# Nanobody substitutions against a LexA repressor DNA-binding domain-containing protein

The target, a LexA repressor DNA-binding domain-containing protein: MKWMQFIKNRRINMKDLTPRQQDLLQFIIAFKQTNGYSPTCREMRTGINTKSKSHIEQMLDTLEDKKYIKIKHRKGMPSIIKICKFPELNLD

The starting nanobody, numbered sequentially along its chain: QVQLQESGGGLVQAGGSLRLSCAASGSVFDEGMMTWYRQAPGKQREWVATMFVSGNTSYASSVEGRFTLSRDNAKNTVYLQMNSLKPEDTAVYYCNLEILIFNYWGQGTQVTVSS

The predicted pose of the binder on its target:
Amino acid sequence: MKWMQFIKNRRINMKDLTPRQQDLLQFIIAFKQTNGYSPTCREMRTGINTKSKSHIEQMLDTLEDKKYIKIKHRKGMPSIIKICKFPELNLD
Amino acid sequence: QVQLQESGGGLVQAGGSLRLSCAASGSVFDEGMMTWYRQAPGKQREWVATMFVSGNTSYASSVEGRFTLSRDNAKNTVYLQMNSLKPEDTAVYYCNLEILIFNYWGQGTQVTVSS
């Protein structure tokens, strides 16, 4: 399995993230792959089993600060979340 | 190539229990996010439950408190324990594994809950 070996050999290392930050990032990737658009805060809260809107916002800030994502805010429209840290895996 | 096989479906009376299994062809469940979906005839596919690599879980509100995920990494298997089953739980249940952007799906297992 060439892609599985690639992932293991690269050792995708997210140790600079807490476990909950890792869960959020994985959820965002999966959500975008399944749906073709970025999840809302409510979708993220449900997806990673948390009730705290502010906790989601803090985790998103950390993910962006550490360059895992980029958030594009749009006036009157939902924000777009781009996945940044894994450019070699951009198959879309 | 990762292959996923669901099992454990069947016919059960309302109030009963089933345990679904999703077995992988390799050691992959510590590498990705595993999700159960279900689809009843004529309906859109519905998210049921997710297990993250960290072991954290989340559930759809319609199943929370009744369904429980667990993982046995030595057997390369994730389980969905389904208790207090209702006719509304009748569907084909699919397991999905996502490793970064790579998606893998099983063929599905039928769950039928009679009144």

All structures and binding effects described here came from computation rather than measurement.

## 1. M33W + N56E

M33W + N56E was predicted to bind worse than the starting design, the first baseline. The binder's Met33, in CDR1, had rested against target Gln26, while Asn56 in CDR2 only grazed target Arg20 and Asp23. The mutant could not be placed reliably on the target. A bulky indole near Gln26 or a carboxylate near Asp23 might have been responsible.

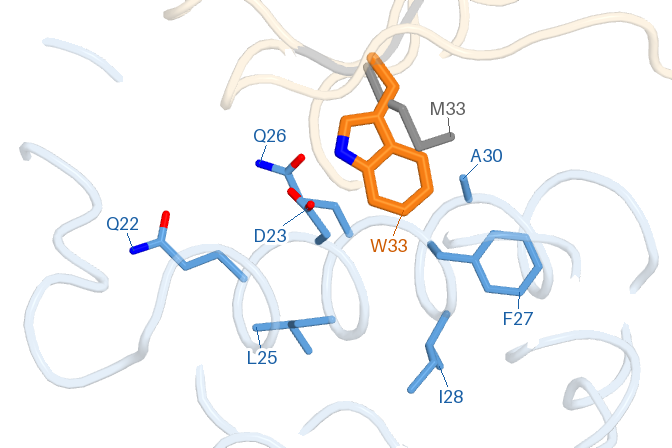
M33W is overlaid on the baseline pose near target Gln26 and Phe27, with the old side chain gray, the new one orange and target residues blue. Throughout, dashed lines are the polar contacts of just the one model drawn; some don't hold up in repeat predictions, and the text doesn't count them.

## 2. S58L + F102V

A large predicted loss followed S58L + F102V. The binder's Ser58, in CDR2, had lightly touched target Thr46, Gly47 and Asn49, and Phe102 in CDR3 had packed against target Trp3, Ile7 and Leu89. No dependable pose emerged. Valine may have been too short for that hydrophobic patch, although leucine at 58 could also have interfered.

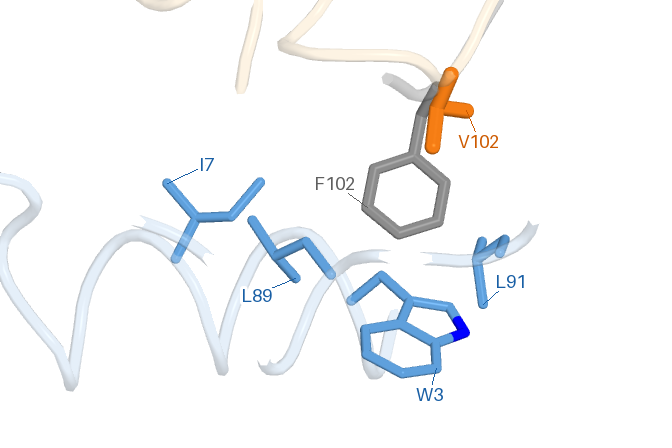
F102V is overlaid on the baseline pose beside target Trp3, Ile7 and Leu89.

## 3. S54M + F102V

S54M + F102V was predicted to bind much worse, and its position on the target was uncertain. Besides shortening residue 102, it removed the CDR2 hydroxyl through which Ser54 had hydrogen-bonded to target Asp23. Methionine's side chain cannot donate such a bond. F102V was common to two large losses, making it suspect, but it was never tested alone.

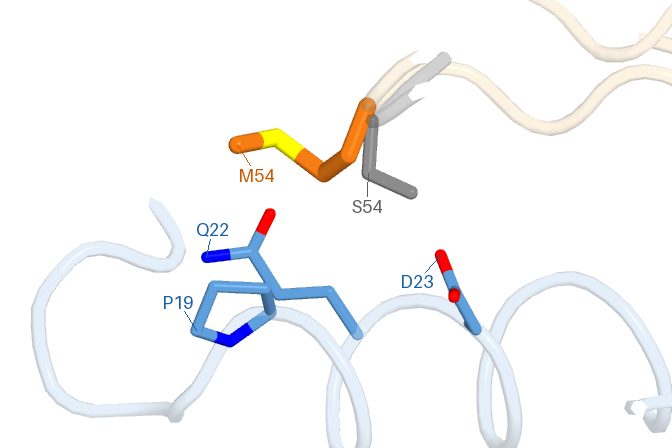
S54M is overlaid on the baseline pose near target Pro19, Gln22 and Asp23.

## 4. F102N

For F102N alone, the predicted effect was negative. A small polar amide replaced the ring that had lain against target Trp3, Ile7 and Leu89, and the complex was no longer modelled with confidence. This single substitution suggested that the patch needed a nonpolar partner.

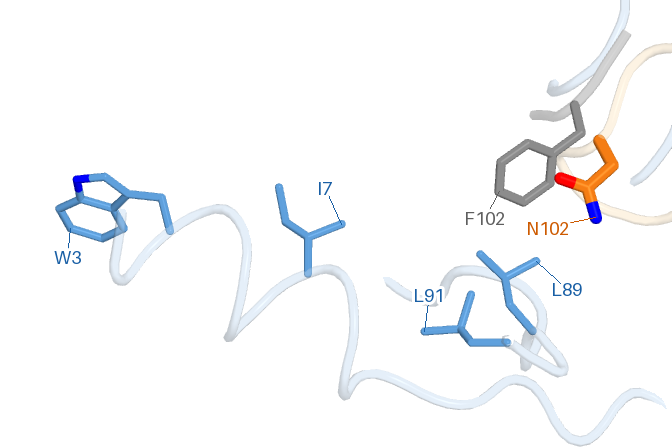
F102N is shown with target Trp3, Ile7, Leu89 and Leu91.

## 5. S27R + L100V

S27R + L100V gave a predicted loss. The binder's Ser27, in CDR1, had made no consistent contact, whereas Leu100 in CDR3 had nestled among target Ile7, Ile12 and Leu89. Valine is also hydrophobic, but shorter and branched closer to the backbone. Lost reach was a plausible cause, though the unresolved pose left a role for the arginine open.

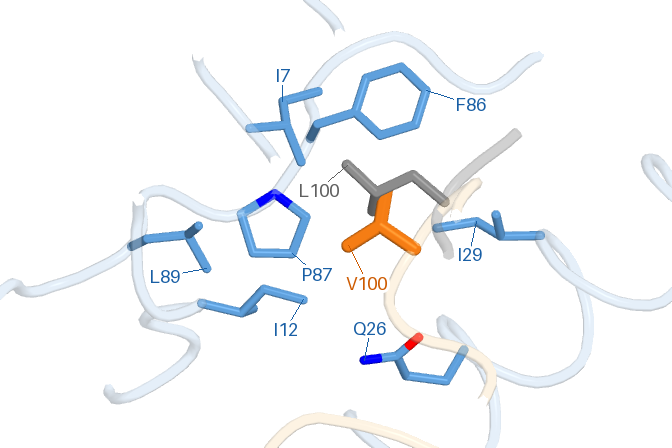
L100V is shown among target Ile7, Ile12, Ile29 and Leu89.

## 6. M33Y + L100N

The mutant M33Y + L100N was predicted to bind far worse and yielded no trustworthy pose. Tyrosine put a ring where the binder's Met33 had met target Gln26, and asparagine put an amide where Leu100 had met aliphatic side chains. Burying an amide without hydrogen-bond partners is costly, which may explain part of the loss.

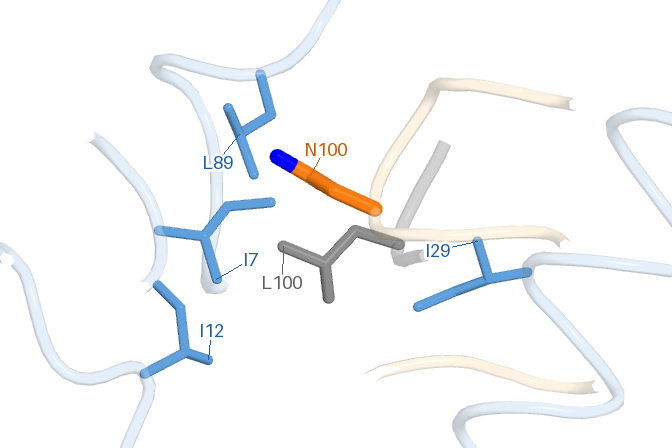
L100N is overlaid on the baseline pose near target Ile7, Ile12 and Leu89.

## 7. S58G + Y104H

With S58G + Y104H, the predicted effect was negative. The binder's Ser58 had only skimmed target Thr46, Gly47 and Asn49, and Tyr104 in CDR3 had no persistent target contact. The mutant nevertheless lacked a reliable pose, a result those sparse contacts did not explain.

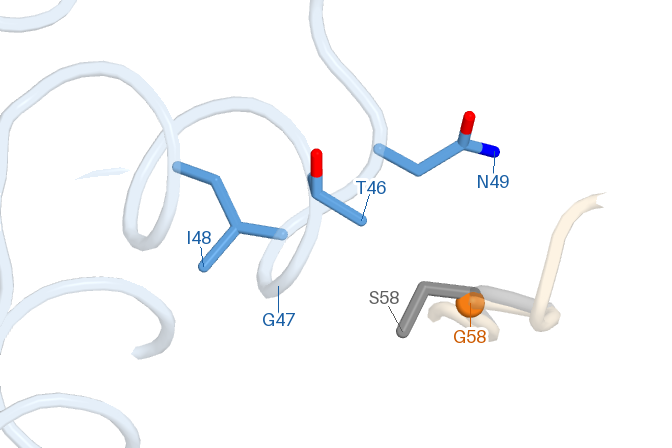
S58G is overlaid on the baseline pose beside target Thr46, Gly47 and Asn49.

## 8. F102E

F102E produced a large predicted loss, with no well-defined complex. It introduced a negative charge where the binder's phenylalanine had covered target Trp3, Ile7 and Leu89. The loss exceeded that of F102N, consistent with a carboxylate being harder to strip of water than a neutral amide.

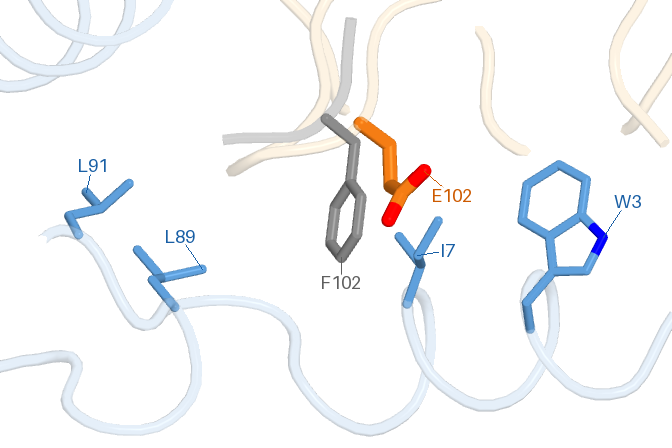
F102E is shown with target Trp3, Ile7, Leu89 and Leu91.

## 9. E98D

E98D left predicted binding about the same, and the baseline stayed. In CDR3, aspartate packed against target Ala30 as glutamate had. Elsewhere, the binder's Val28 gained contact with target Trp3 while Phe102 lost target Leu89. Shortening residue 98 while keeping its charge apparently offered little.

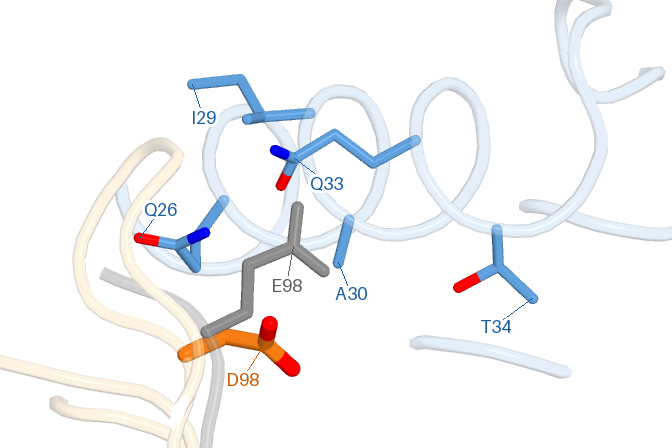
E98D is shown near target Gln26, Ala30 and Gln33.

## 10. S58D + F102Y

S58D + F102Y was predicted to bind much worse. Aspartate brought a charge to the binder's slight contact around target Gly47, and tyrosine added a hydroxyl to the ring facing target Trp3, Ile7 and Leu89. Either polar group might have been poorly accommodated; with no credible pose and both changed together, the cause remained open.

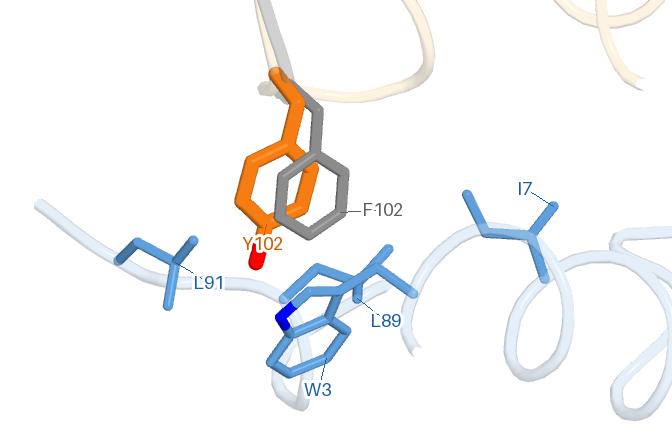
F102Y is overlaid on the baseline pose beside target Trp3, Ile7 and Leu89.

## 11. E31I + E98R

The predicted effect of E31I + E98R was roughly neutral, so neither was kept. The binder's CDR1 residue 31 exchanged packing against target Met4 for a backbone hydrogen bond to target Gln26. Arg98 retained target Ala30 and hydrogen-bonded to target Gln33, while binder Leu100 traded target Ile7 for Ile29. New hydrogen bonds thus did not guarantee a predicted gain.

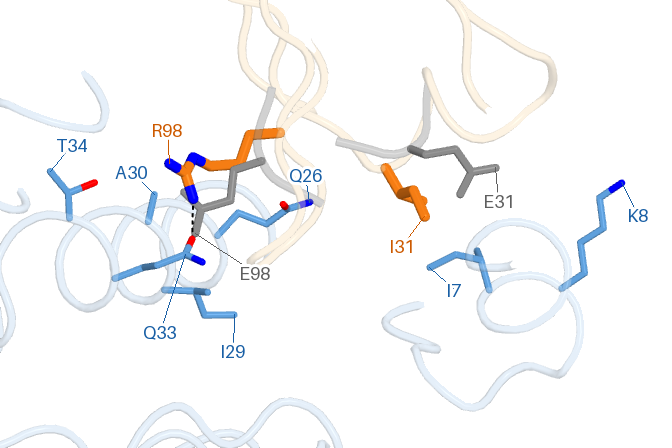
E31I + E98R is shown with target Ile7, Gln26, Ala30 and Gln33.

## 12. E98N

E98N was predicted to bind far better and became the baseline. Asn98 still packed against target Ala30, but contacts shifted around it. The binder's Phe52, Leu100 and Ile101 gained target Gly47, Phe86 and Phe6, respectively. Binder Val28 left target Met4, Leu100 left target Leu89, and Ile101 stopped packing against target Gln33, though its backbone hydrogen bond there remained.

Asparagine is close to aspartate in size, yet E98D had made little difference. The comparison suggested that removing the charge was what helped beside the nonpolar Ala30.

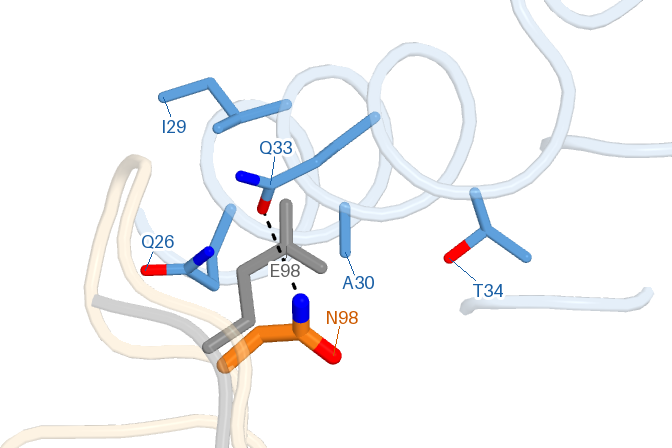
E98N is shown near target Gln26, Ala30 and Gln33.

## 13. N56V + I99L

N56V + I99L was predicted to bind about as well as the new baseline and was set aside. The binder's Val56 packed against target Arg20, which asparagine had merely brushed, and Leu99 in CDR3 added target Ile7 to an existing Trp3 contact. Binder Glu31 formed a backbone hydrogen bond to target Arg11, and Leu100 reached target Arg10 and Arg11. The extra contacts brought no clear predicted benefit.

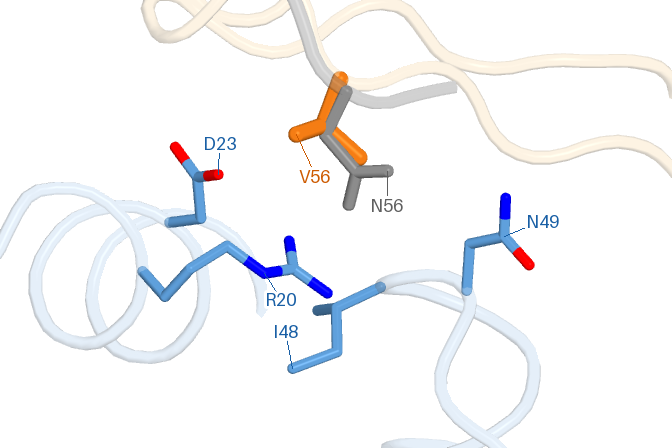
N56V is shown near target Arg20, Asp23 and Asn49.

## 14. F52I + Y104L

F52I + Y104L led to a large predicted loss and an unresolved pose. The binder's Phe52, in CDR2, had spanned target Asp23, Phe27, Gly47 and Ile48, while Tyr104 only grazed target Trp3. Isoleucine's branch next to the backbone may have fitted poorly, or Tyr104 may have supported the CDR3 loop.

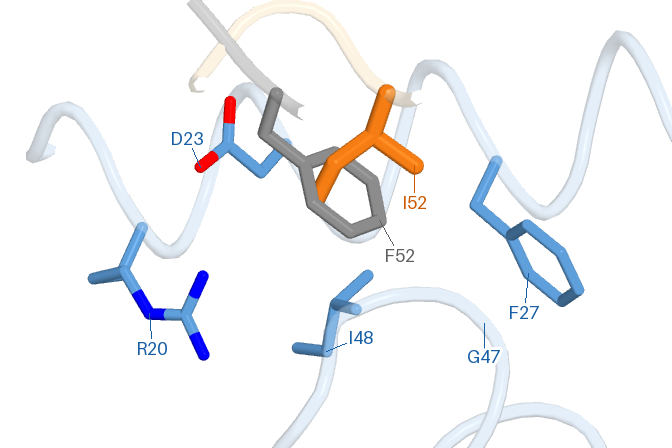
F52I is shown with target Asp23, Phe27, Gly47 and Ile48.

## 15. M33N + F102W

M33N + F102W was predicted to bind worse. The binder's Met33 had packed against target Gln26 and Ala30, but the shorter asparagine made only faint contact with Gln26. Trp102 kept target Trp3 and Ile7 and lost Phe6, despite its larger ring. Thinner packing at both sites probably contributed, though their shares could not be separated.

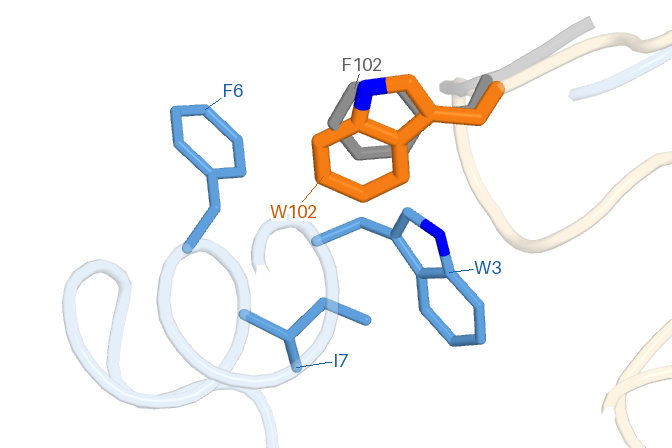
F102W is shown beside target Trp3, Phe6 and Ile7.

## 16. N103H

N103H made no appreciable difference to predicted binding and was not retained. Like asparagine, histidine at this CDR3 position only skimmed target Gln33, suggesting a tolerant edge of the interface. Elsewhere, the binder's Ser54 gained target Pro19 and Phe102 gained target Lys2.

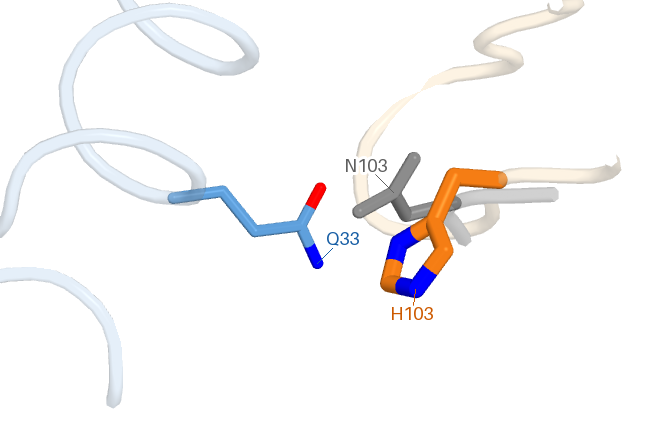
N103H is shown beside target Gln33.

## 17. N98S

Predicted binding was essentially unchanged by N98S, and Asn98 stayed in the baseline. Serine touched target Ala30 more lightly, and the binder's Met33 lost its own Ala30 contact. That serine could stand in for asparagine supported the inference that a small, uncharged side chain mattered more at 98 than close packing.

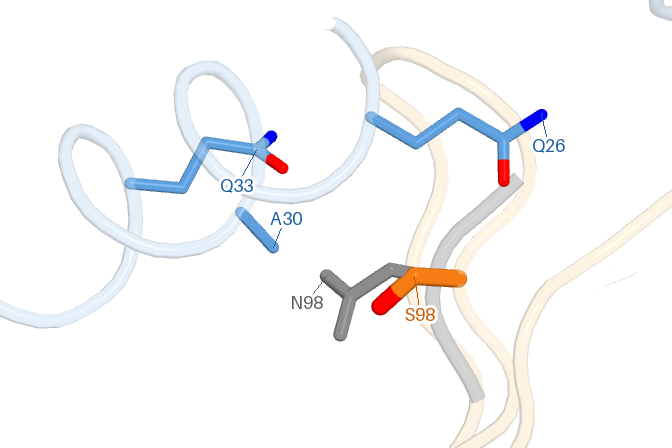
N98S is shown near target Gln26, Ala30 and Gln33.

## 18. S54D + I101Y

For S54D + I101Y, the predicted effect was strongly negative, and no reliable pose was found. Aspartate replaced the binder's hydrogen-bond donor to target Asp23 with a like charge. In CDR3, Ile101 had packed against target Phe6, Phe86 and Leu89 while its backbone bonded to target Gln33. Repulsion at 54 and crowding by Tyr101 were both plausible causes.

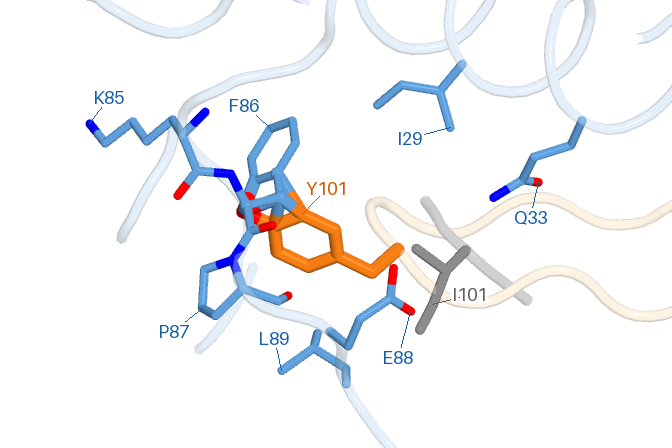
I101Y is shown among target Gln33, Phe86 and Leu89.

## 19. F52L + F102L

F52L + F102L gave a predicted gain and became the baseline. The binder's Leu52 kept target Asp23 and Ile48 but gave up Phe27 and Gly47. Leu102 packed against target Met4 in place of Trp3, Phe6 and Ile7. Meanwhile, binder Val53 gained a backbone hydrogen bond to target Asp23 and packing against Gln26, and Ser54 reached target Pro19.

A smaller residue at 52 may have let CDR2 settle closer, with leucine avoiding isoleucine's branch beside the backbone. Neither substitution could be credited alone, but neither position required an aromatic ring.

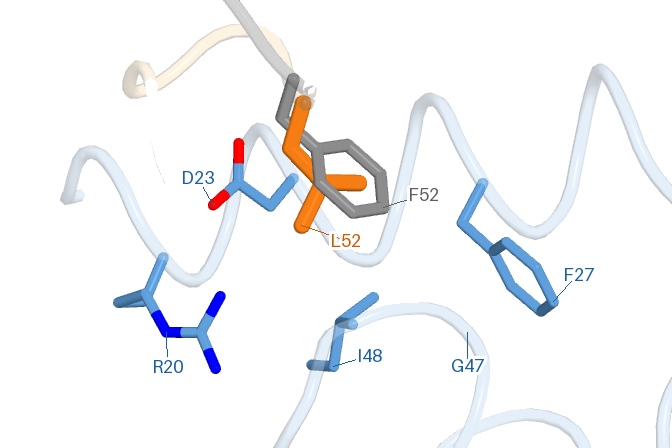
F52L is shown with target Asp23, Phe27, Gly47 and Ile48.

## The resulting design

The best design overall carried F52L + E98N + F102L. It was predicted to bind far better than the start, with a moderately confident interface.

Its sequence: QVQLQESGGGLVQAGGSLRLSCAASGSVFDEGMMTWYRQAPGKQREWVATMLVSGNTSYASSVEGRFTLSRDNAKNTVYLQMNSLKPEDTAVYYCNLNILILNYWGQGTQVTVSS

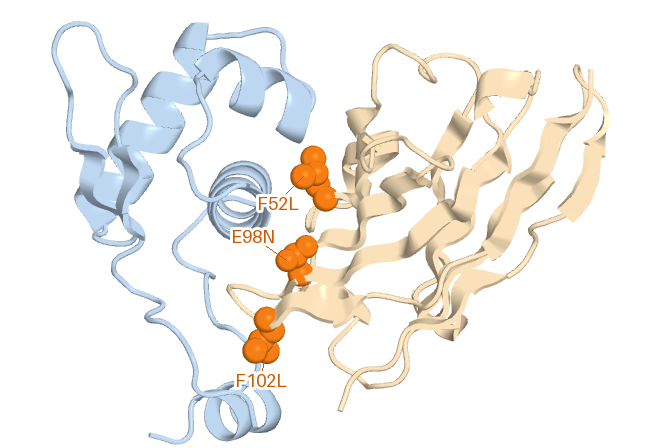
The final complex is shown with the target pale blue, the binder pale orange and the substituted side chains as orange spheres.

## What the target asks of a binder

The predictions favored a hydrophobic CDR3 tip. The binder's Leu100 lay against target Ile7, Ile12 and Phe86, Ile101 against Leu89, and Leu102 against Met4. Backbone hydrogen bonds from Leu100 to target Gln26 and from Ile101 to target Gln33 accompanied this packing. At binder position 98, beside target Ala30, small neutral residues were preferred: asparagine gave the clearest single predicted gain, and serine did about as well.

In CDR2, the favored arrangement placed Leu52 against target Asp23 and Ile48, with Val53 and Ser54 hydrogen-bonding to Asp23. The binder's Thr57 backbone bonded to target Asn49, and Ser58 to the backbone of target Gly47. In CDR1, flexible Met33 covered target Gln26 and Phe27, and Glu31 formed a salt bridge with target Arg11, although position 31 had earlier tolerated change.

The predictions most directly disfavored polar or charged residues at binder position 102 and acidic ones at 98. Mutants that shortened Leu100, enlarged Ile101, put isoleucine at 52 or replaced Met33, Ser54 or Ser58 also lost predicted binding, but each carried a second substitution, so those cautions were less certain.